Interviewer: The target is SdhE, an FAD assembly factor from Pseudovibrio: MMDQSAQREDQNKNNAMDNRRKRIIFRCHHRGMKEMDIMLGGYVEKHIAQMDDGELDELEVFLQHHDQDLFSWFIGTKPVPDEANTELFQKILNYYKDKTET

The starting binder is a nanobody: QVQLQESGGGLVQAGGSLKLSCTASGLTRKLNGMGWFRQIARKKREFVASILILFDHTNYLDSVKGRFIISRDDAKNTLYLQMNSLKPEDTAVYYCAAAYGISGPGREEGYDYWGQGTQVTVSS

Folding the sequences together gives this model.
Amino acid sequence: MMDQSAQREDQNKNNAMDNRRKRIIFRCHHRGMKEMDIMLGGYVEKHIAQMDDGELDELEVFLQHHDQDLFSWFIGTKPVPDEANTELFQKILNYYKDKTET
Amino acid sequence: QVQLQESGGGLVQAGGSLKLSCTASGLTRKLNGMGWFRQIARKKREFVASILILFDHTNYLDSVKGRFIISRDDAKNTLYLQMNSLKPEDTAVYYCAAAYGISGPGREEGYDYWGQGTQVTVSS
């Protein structure tokens, strides 16, 4: 009897976007605020394939913030509270500081 | 290095209109944050209007909403400020500001490049 199921699952995980990442991408594009759809959707499309599980955990917590708060923090109309001023927040902010050419 | 050059300032009667221009040169990549600030009578510079080009998102100082209109011409790398129904209290030096990233209204530190300013004087 051939047992290839473990190998196929590993190859599928390596060759295809898993369901967790696909769901996060969908949530980022369908937040309901145009600016945040563009900003978060663009970021995850570029970066999510390279994120490890710990980074995905942080991202999922980050996505629980309300869009009006996130946008206000990103564009600087409100100060970022300490609990939201994470490494991930700064990475997203800096990505759009560098991204404007593409 | 990005350089911003304003034009269109001058003397105008109260109730009149002016259109300011700000042309960007020296770009190595697309600007995203652009805006107008003004300095009244030796006060700190204050935010007037901004645009975040990625989102087509505009914002205005409350006292100029409905009178001032920010716009752009991407082919000319030029930002505009149409100023209508001008009042003597709009008299100021107007500055163009820009950043490659997303800079928020009211925050000078979010803009990396600044013009030299253009004088707008509104007479009674």

How does it sit?

Designer: All structures and outcomes here are computed predictions, not measurements. Numbering runs sequentially along each chain. In the binder's CDR2 loop, Phe55 lies against target Glu35, Ile38, Met39 and Phe71, all in helices. CDR3 reaches target Met39, Ile75 and Tyr96, while CDR1 meets the target's tail.

Interviewer: The first trial puts serine in place of Leu52, which rests on target Ile75, and valine in place of Phe55. Would it bind less well than the start?

Designer: Yes, far less well, by prediction. No reliable pose emerges, but both smaller side chains probably give up hydrophobic contact.

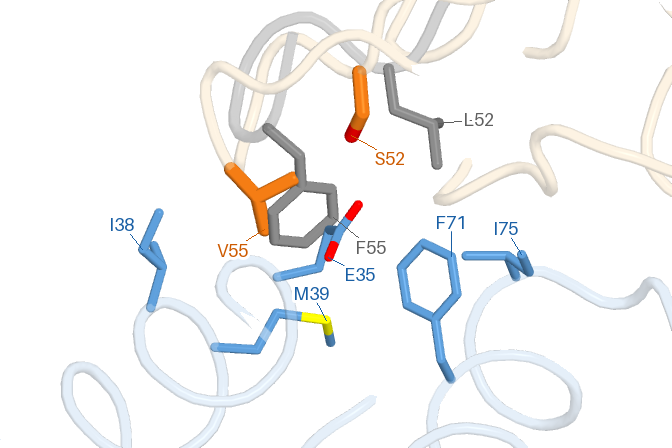
The Val55 and Ser52 swaps near target Met39, Phe71 and Ile75, with old side chains gray, new ones orange and target residues blue. Here and below, any dashes link polar atoms that lie close in one sampled model; the discussion ignores those that don't recur across predictions.

Interviewer: What's the likely effect of arginine in place of Lys30 in CDR1 and asparagine in place of Gly101 in CDR3? Both originals graze target Thr100, and the glycine also Tyr96 and Lys97.

Designer: Likely a loss in binding. The pose is too uncertain to show why.

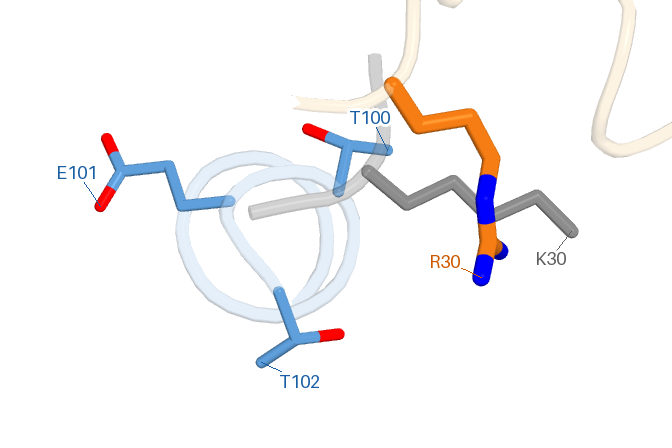
The Arg30 swap, with target Thr100 and Glu101.

Interviewer: Take histidine in place of Arg29 and threonine in place of Arg107. These arginines hydrogen-bond to the target backbone at Asp98 and Gly76, respectively. Does the variant at least match the start?

Designer: It matches it in the prediction, so the start remains the current lead. His29 only brushes target Asp98 and Lys99, and Thr107 has no lasting contact, suggesting neither bond is essential here.

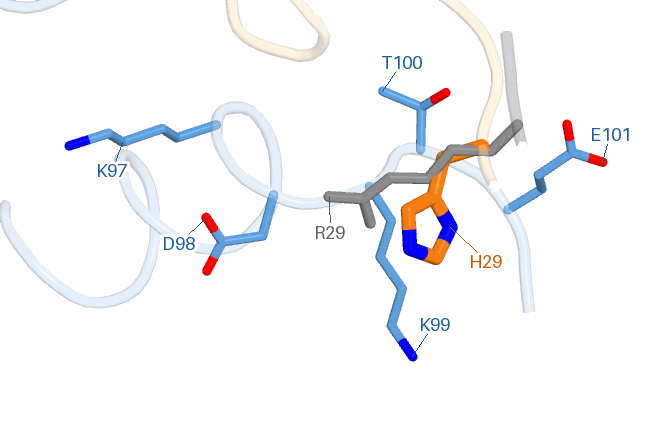
The His29 swap, with target Asp98 and Lys99.

Interviewer: Next come tryptophan in place of His57, histidine in place of Tyr100 and threonine in place of Ile102. On the target, His57 contacts Glu35 and Phe71, Tyr100's backbone bonds to Thr100, and Ile102 rests on Met39 and Tyr96. Better or worse?

Designer: Predicted worse, with no dependable pose. Polar threonine may suit that hydrophobic patch poorly, though any swap could be responsible.

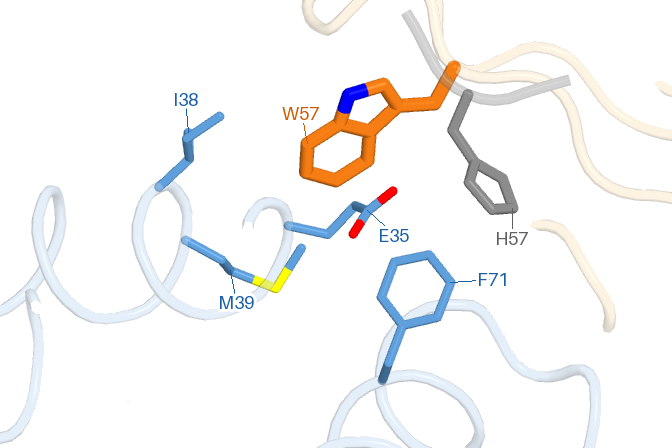
The Trp57 swap, with target Glu35 and Phe71.

Interviewer: Tyrosine in place of Ile102, by target Met39, and aspartate in place of Arg107, by target Gly76: good idea or bad?

Designer: Bad; predicted binding drops sharply. The placement is uncertain, but tyrosine may be too bulky there.

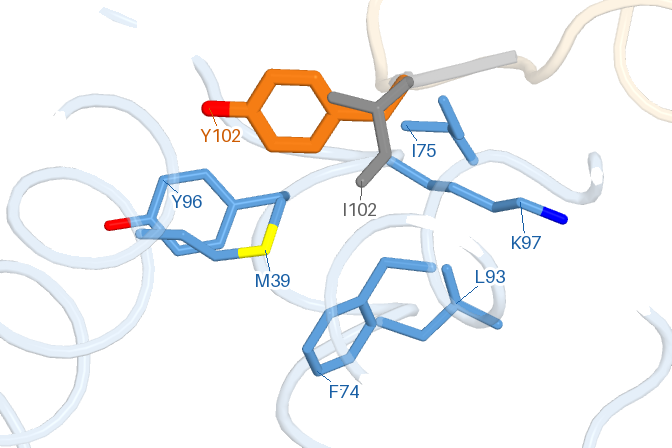
The Tyr102 swap, with target Met39, Phe74 and Tyr96.

Interviewer: Suppose tyrosine in place of Ile102 comes with threonine in place of Arg29 and leucine in place of Arg107, removing the arginines at target Asp98 and Gly76. Would that bind less well?

Designer: Yes, modelled binding is much weaker, again without a trustworthy pose. The recurring tyrosine is suspect, though not isolated.

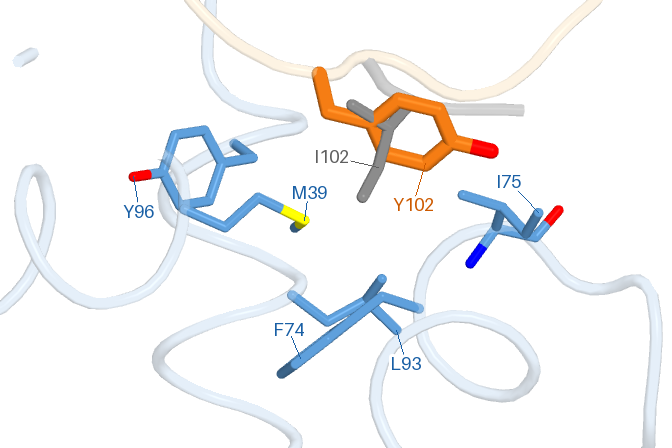
The Tyr102 swap, with target Met39, Ile75 and Leu93.

Interviewer: What should we expect from isoleucine in place of Leu52, leucine in place of His57 and arginine in place of Ser103? Leu52 rests on target Ile75, Ser103 skims it, and His57 hydrogen-bonds to target Glu35.

Designer: Likely a gain, and all three enter the current lead. Ile52 loosens on target Ile75, and Leu57 keeps target Phe71 but loses Glu35. Arg103 bonds to the target backbone at Lys97, and Ile102 gains a backbone bond with target Tyr96. Arginine's reach may help offset bonds lost at target Thr100 and Ile75.

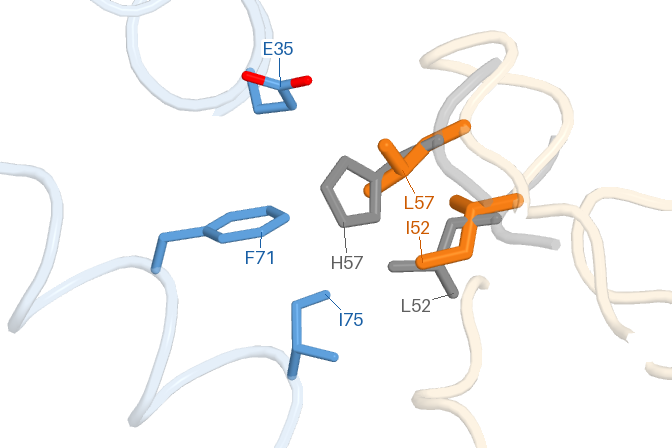
The Leu57 and Ile52 swaps, with target Glu35, Phe71 and Ile75.

Interviewer: Now glutamine in place of Gly101, which grazes target Lys97, and leucine in place of Ile102, on target Met39 and Tyr96. Is that at least as good as the current lead?

Designer: No, it is predicted to fall far short. Without a credible pose, the cause stays open.

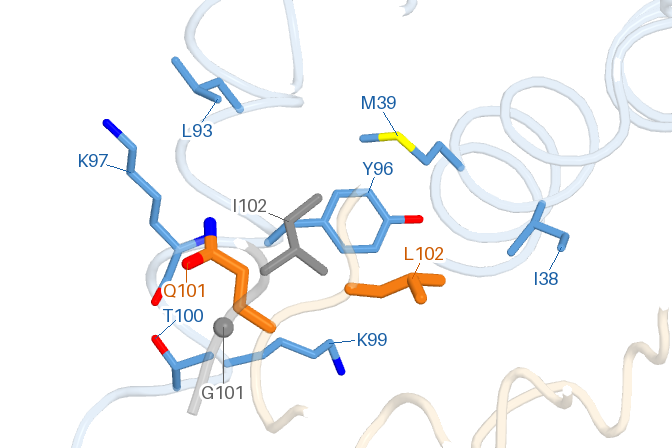
The Leu102 and Gln101 swaps, with target Met39, Tyr96 and Lys97.

Interviewer: Better or worse with isoleucine in place of Phe55, against target Met39 and Phe71, and tyrosine in place of Gly101, near target Lys97?

Designer: Much worse, as computed, and the pose is unresolved. Both replacements of Phe55 accompany large losses, so its ring may matter.

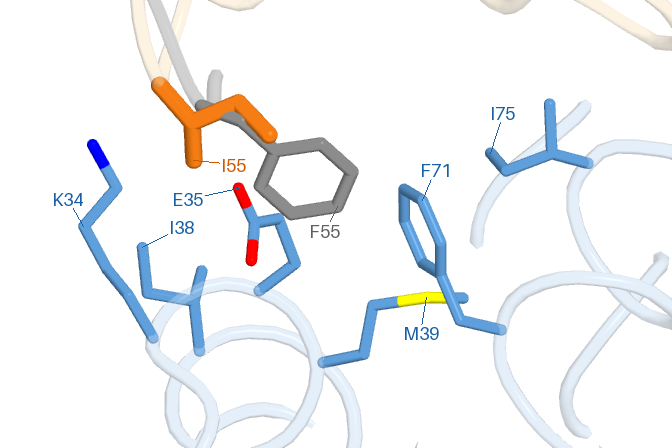
The Ile55 variant laid onto the earlier design's pose, with target Ile38, Met39 and Phe71.

Interviewer: Tyrosine in place of Leu57, on target Phe71, and phenylalanine in place of Gly104, just touching target Ile75: a good idea?

Designer: Good; predicted affinity rises, and both carry forward. Tyr57 stays on target Phe71. Phe104 lies against target Gly76 and restores the backbone bond with Ile75. Arg103 switches from target Lys97 to the Trp73 backbone, Arg29 forms a salt bridge with target Asp98, and Ile102 leaves target Tyr96. The added rings may seat both loops better.

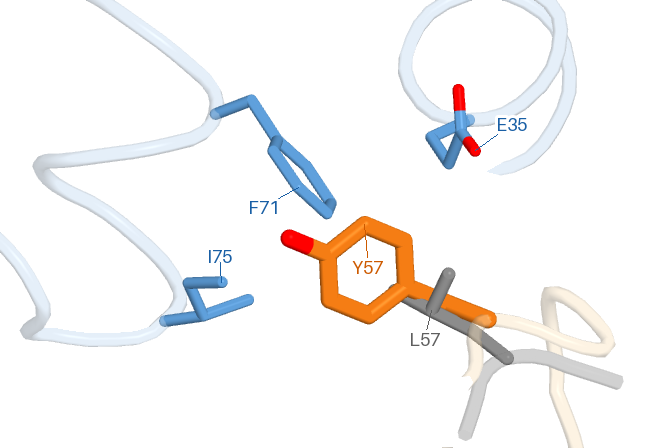
The Tyr57 swap, with target Glu35, Phe71 and Ile75.

Interviewer: Consider leucine in place of Ile102, now resting only on target Met39, and threonine in place of Gly106, which has no stable contact. Would binding weaken?

Designer: No, it is predicted to be far stronger, making this the current lead. Leu102 spans target Met39 and Ile75, while Thr106 stays off the target. Lys30 gains a backbone bond with target Lys99, and Tyr100 settles on target Lys97. Leucine appeared in an earlier loss, so any benefit probably depends on its neighbours; threonine might also stiffen CDR3.

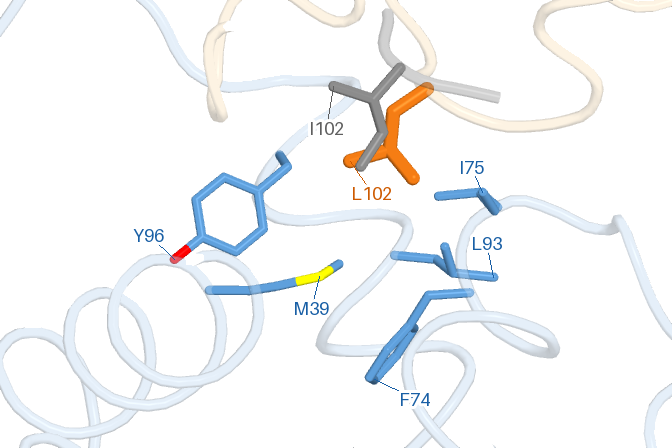
The Leu102 swap, with target Met39 and Ile75.

Interviewer: What's the likely effect of asparagine in place of both Tyr100 and Gly101, beside target Lys97, with isoleucine in place of Leu102, on target Met39 and Ile75?

Designer: Likely a large loss. Asn101 meets target Lys97, but Asn100 hardly does, Ile102 misses target Ile75, and Lys30's backbone bond goes. Reduced nonpolar packing is a plausible cause.

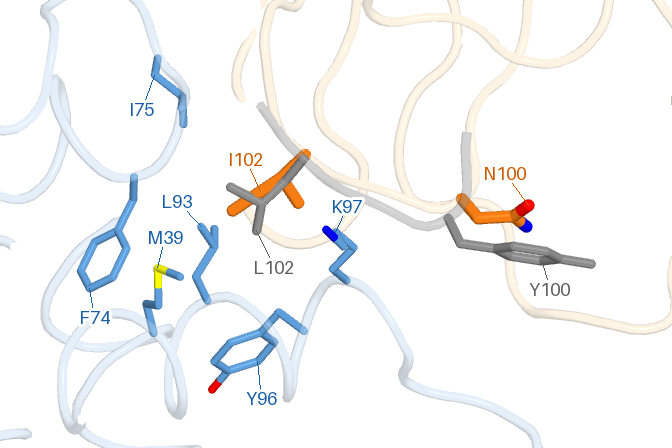
The Ile102 and Asn100 swaps, with target Met39, Ile75 and Lys97.

Interviewer: Try asparagine in place of Gly33, a CDR1 residue without regular contact, and glutamine in place of Gly101, which brushes target Lys97. Does that hold up to the current lead?

Designer: Yes, it surpasses it in the prediction, and both are kept. Gln101 lies along target Lys97, and Arg29 bonds to that lysine's backbone. Asn33 makes no consistent contact. Glutamine seems to fit this remodelled loop despite its earlier showing, though Asn33 could help indirectly.

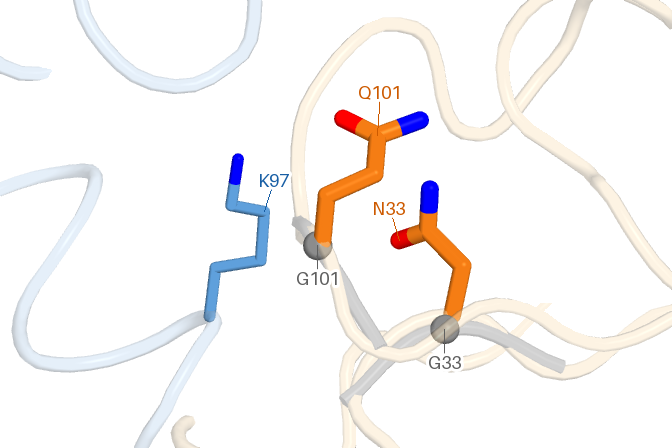
The Gln101 and Asn33 swaps, with target Lys97.

Interviewer: Then isoleucine in place of Leu27, off the interface, and aspartate in place of Arg29, which pairs with target Asp98. Better or worse?

Designer: Predicted worse. Asp29 finds a salt bridge with target Lys97, but Lys30 and Asn32 lose their bonds to the target backbone. The new charge pair apparently cannot make up for a looser CDR1.

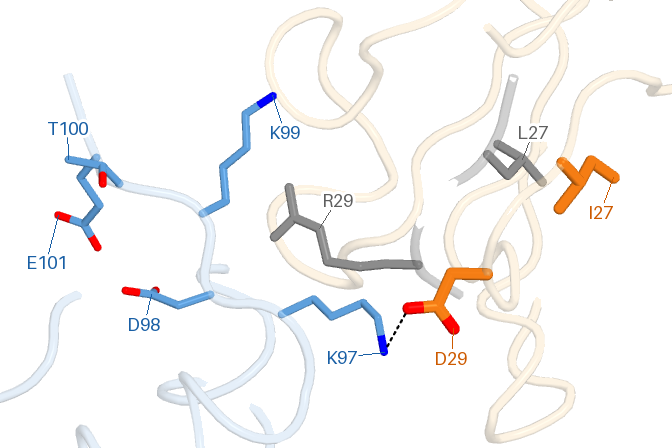
The Asp29 and Ile27 swaps, with target Lys97 and Asp98.

Interviewer: Tryptophan in place of Tyr100, on target Lys97, and alanine in place of Pro105, on target Ile75: good or bad?

Designer: Bad; expected binding falls steeply. Both contacts fade, and Lys30 and Arg103 lose bonds to target Lys99 and Phe74. Tryptophan may fit poorly, or the loop may need proline's rigidity.

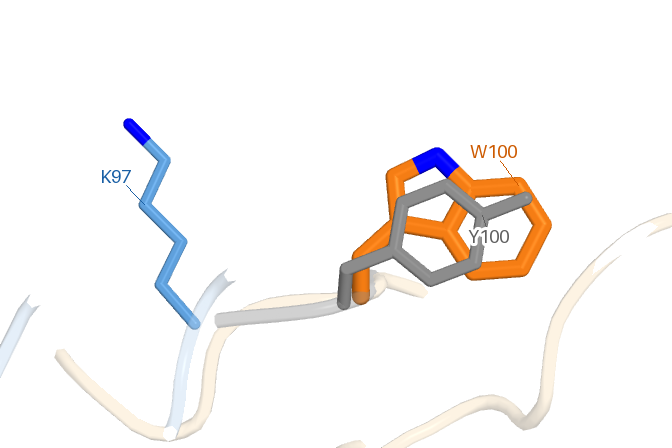
The Trp100 swap, with target Lys97.

Interviewer: Next are lysine in place of Arg103, leucine in place of Phe104 and alanine in place of Arg107. Arg103 bonds to the backbone of target Trp73 and Phe74 and leans on Leu93. Phe104 covers target Gly76, which Arg107 grazes. Would this bind less well?

Designer: Yes, far less well, as modelled. Leu104 keeps that position's contacts, but Lys103 merely skims target Ile75, and Ala107 holds nothing. Lysine probably cannot reproduce the hydrogen bonding of arginine's broad tip.

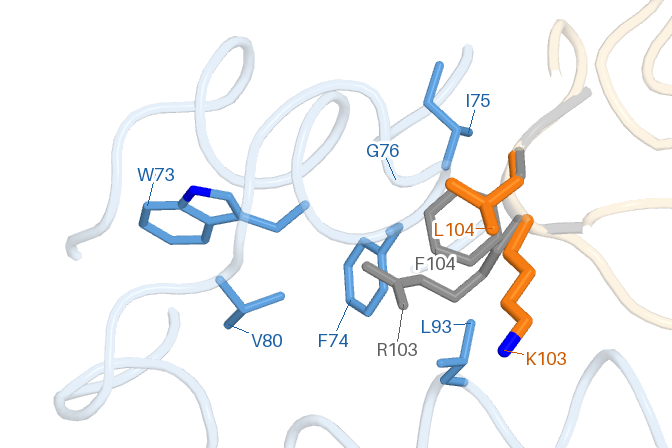
The Lys103 and Leu104 swaps, with target Trp73, Phe74 and Gly76.

Interviewer: What's likely with serine in place of both Tyr100 and Phe104, which lie on target Lys97 and Gly76?

Designer: A large predicted loss. Ser104 retains the local contacts, but Ser100 scarcely reaches target Lys97, and Arg29 and Lys30 lose bonds to the target backbone. Tyrosine's ring may help position that stretch for CDR1.

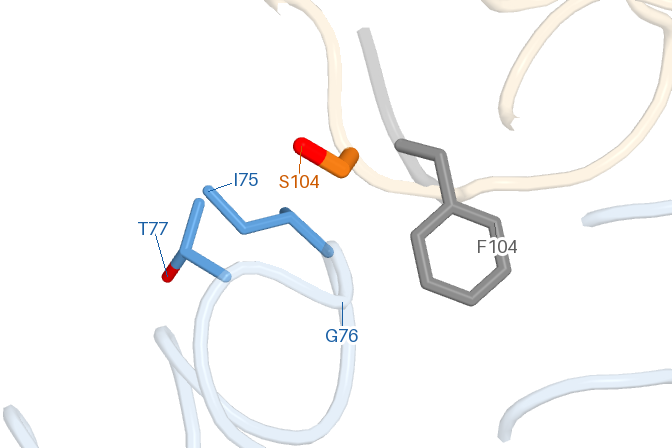
The Ser104 swap, with target Ile75 and Gly76.

Interviewer: Take arginine in place of Leu54, on target Ile38 and Tyr96, and methionine in place of Leu102, on target Met39 and Ile75. Does that clear the current lead's bar?

Designer: No, computed binding falls well short. Arg54 makes only glancing contact, Met102 trades target Ile75 for Tyr96, and CDR1 sheds hydrogen bonds. A charge probably suits the hydrophobic patch poorly.

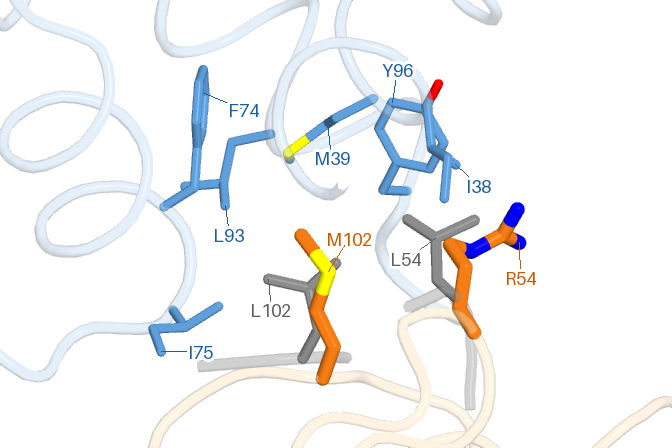
The Met102 and Arg54 swaps, with target Ile38, Met39 and Tyr96.

Interviewer: How about proline in place of Leu27, off the interface, and glutamine in place of both Arg29, at target Lys97 and Asp98, and Arg103, at target Trp73 and Phe74? Better or worse?

Designer: Worse, by prediction. Gln103 still bonds to target Phe74 and adds Lys97, but Gln29 disengages and Lys30's backbone bond disappears. That points tentatively to CDR1.

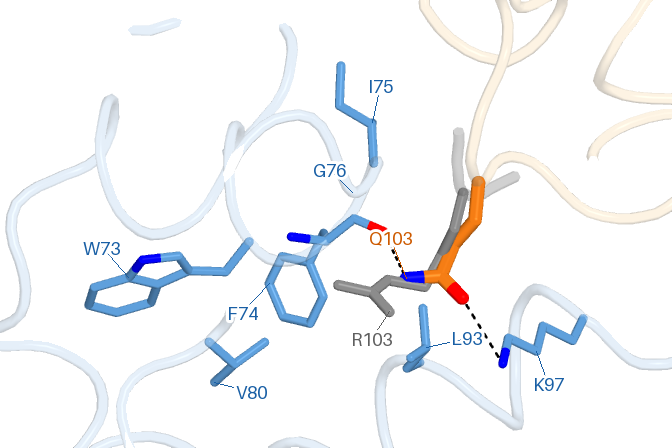
The Gln103 swap, with target Phe74, Leu93 and Lys97.

Interviewer: Which design comes out best overall?

Designer: The one carrying Asn33, Ile52, Tyr57, Gln101, Leu102, Arg103, Phe104 and Thr106. Its interface is confidently modelled, and it is predicted to bind far better than the start: QVQLQESGGGLVQAGGSLKLSCTASGLTRKLNNMGWFRQIARKKREFVASIIILFDYTNYLDSVKGRFIISRDDAKNTLYLQMNSLKPEDTAVYYCAAAYQLRFPTREEGYDYWGQGTQVTVSS

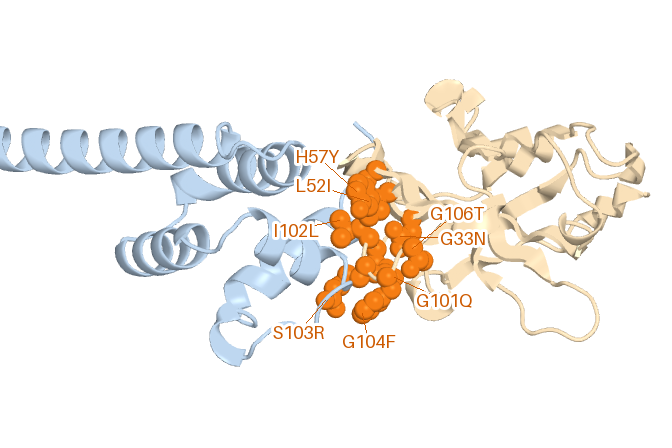
The whole final complex, with the target pale blue, the binder pale orange and side chains that differ from the start as orange spheres.

Interviewer: So what does this target want from a binder?

Designer: The predictions favor a hydrophobic centre: binder Leu54 on target Ile38 and Tyr96, aromatic Phe55 and Tyr57 on target Phe71, Leu102 between target Met39 and Ile75, and Ile52 and Pro105 on that same Ile75.

Around it, they favor hydrogen bonds to the target's backbone, from the side chain of binder Arg103 and the backbones of Phe104 and Lys30. Once Lys30's bond appears, every losing variant lacks it. Binder Tyr100 and Gln101 lie against target Lys97, while Arg29 supplies a positive charge for target Asp98.

They disfavor shrinking binder Phe55, charging position 54, putting tyrosine at 102, or replacing Tyr100, Arg29 or Arg103 in the finished interface. Every swap came with others, so these preferences are inferences, and a side chain that loses in one setting may deserve another trial once its neighbours change.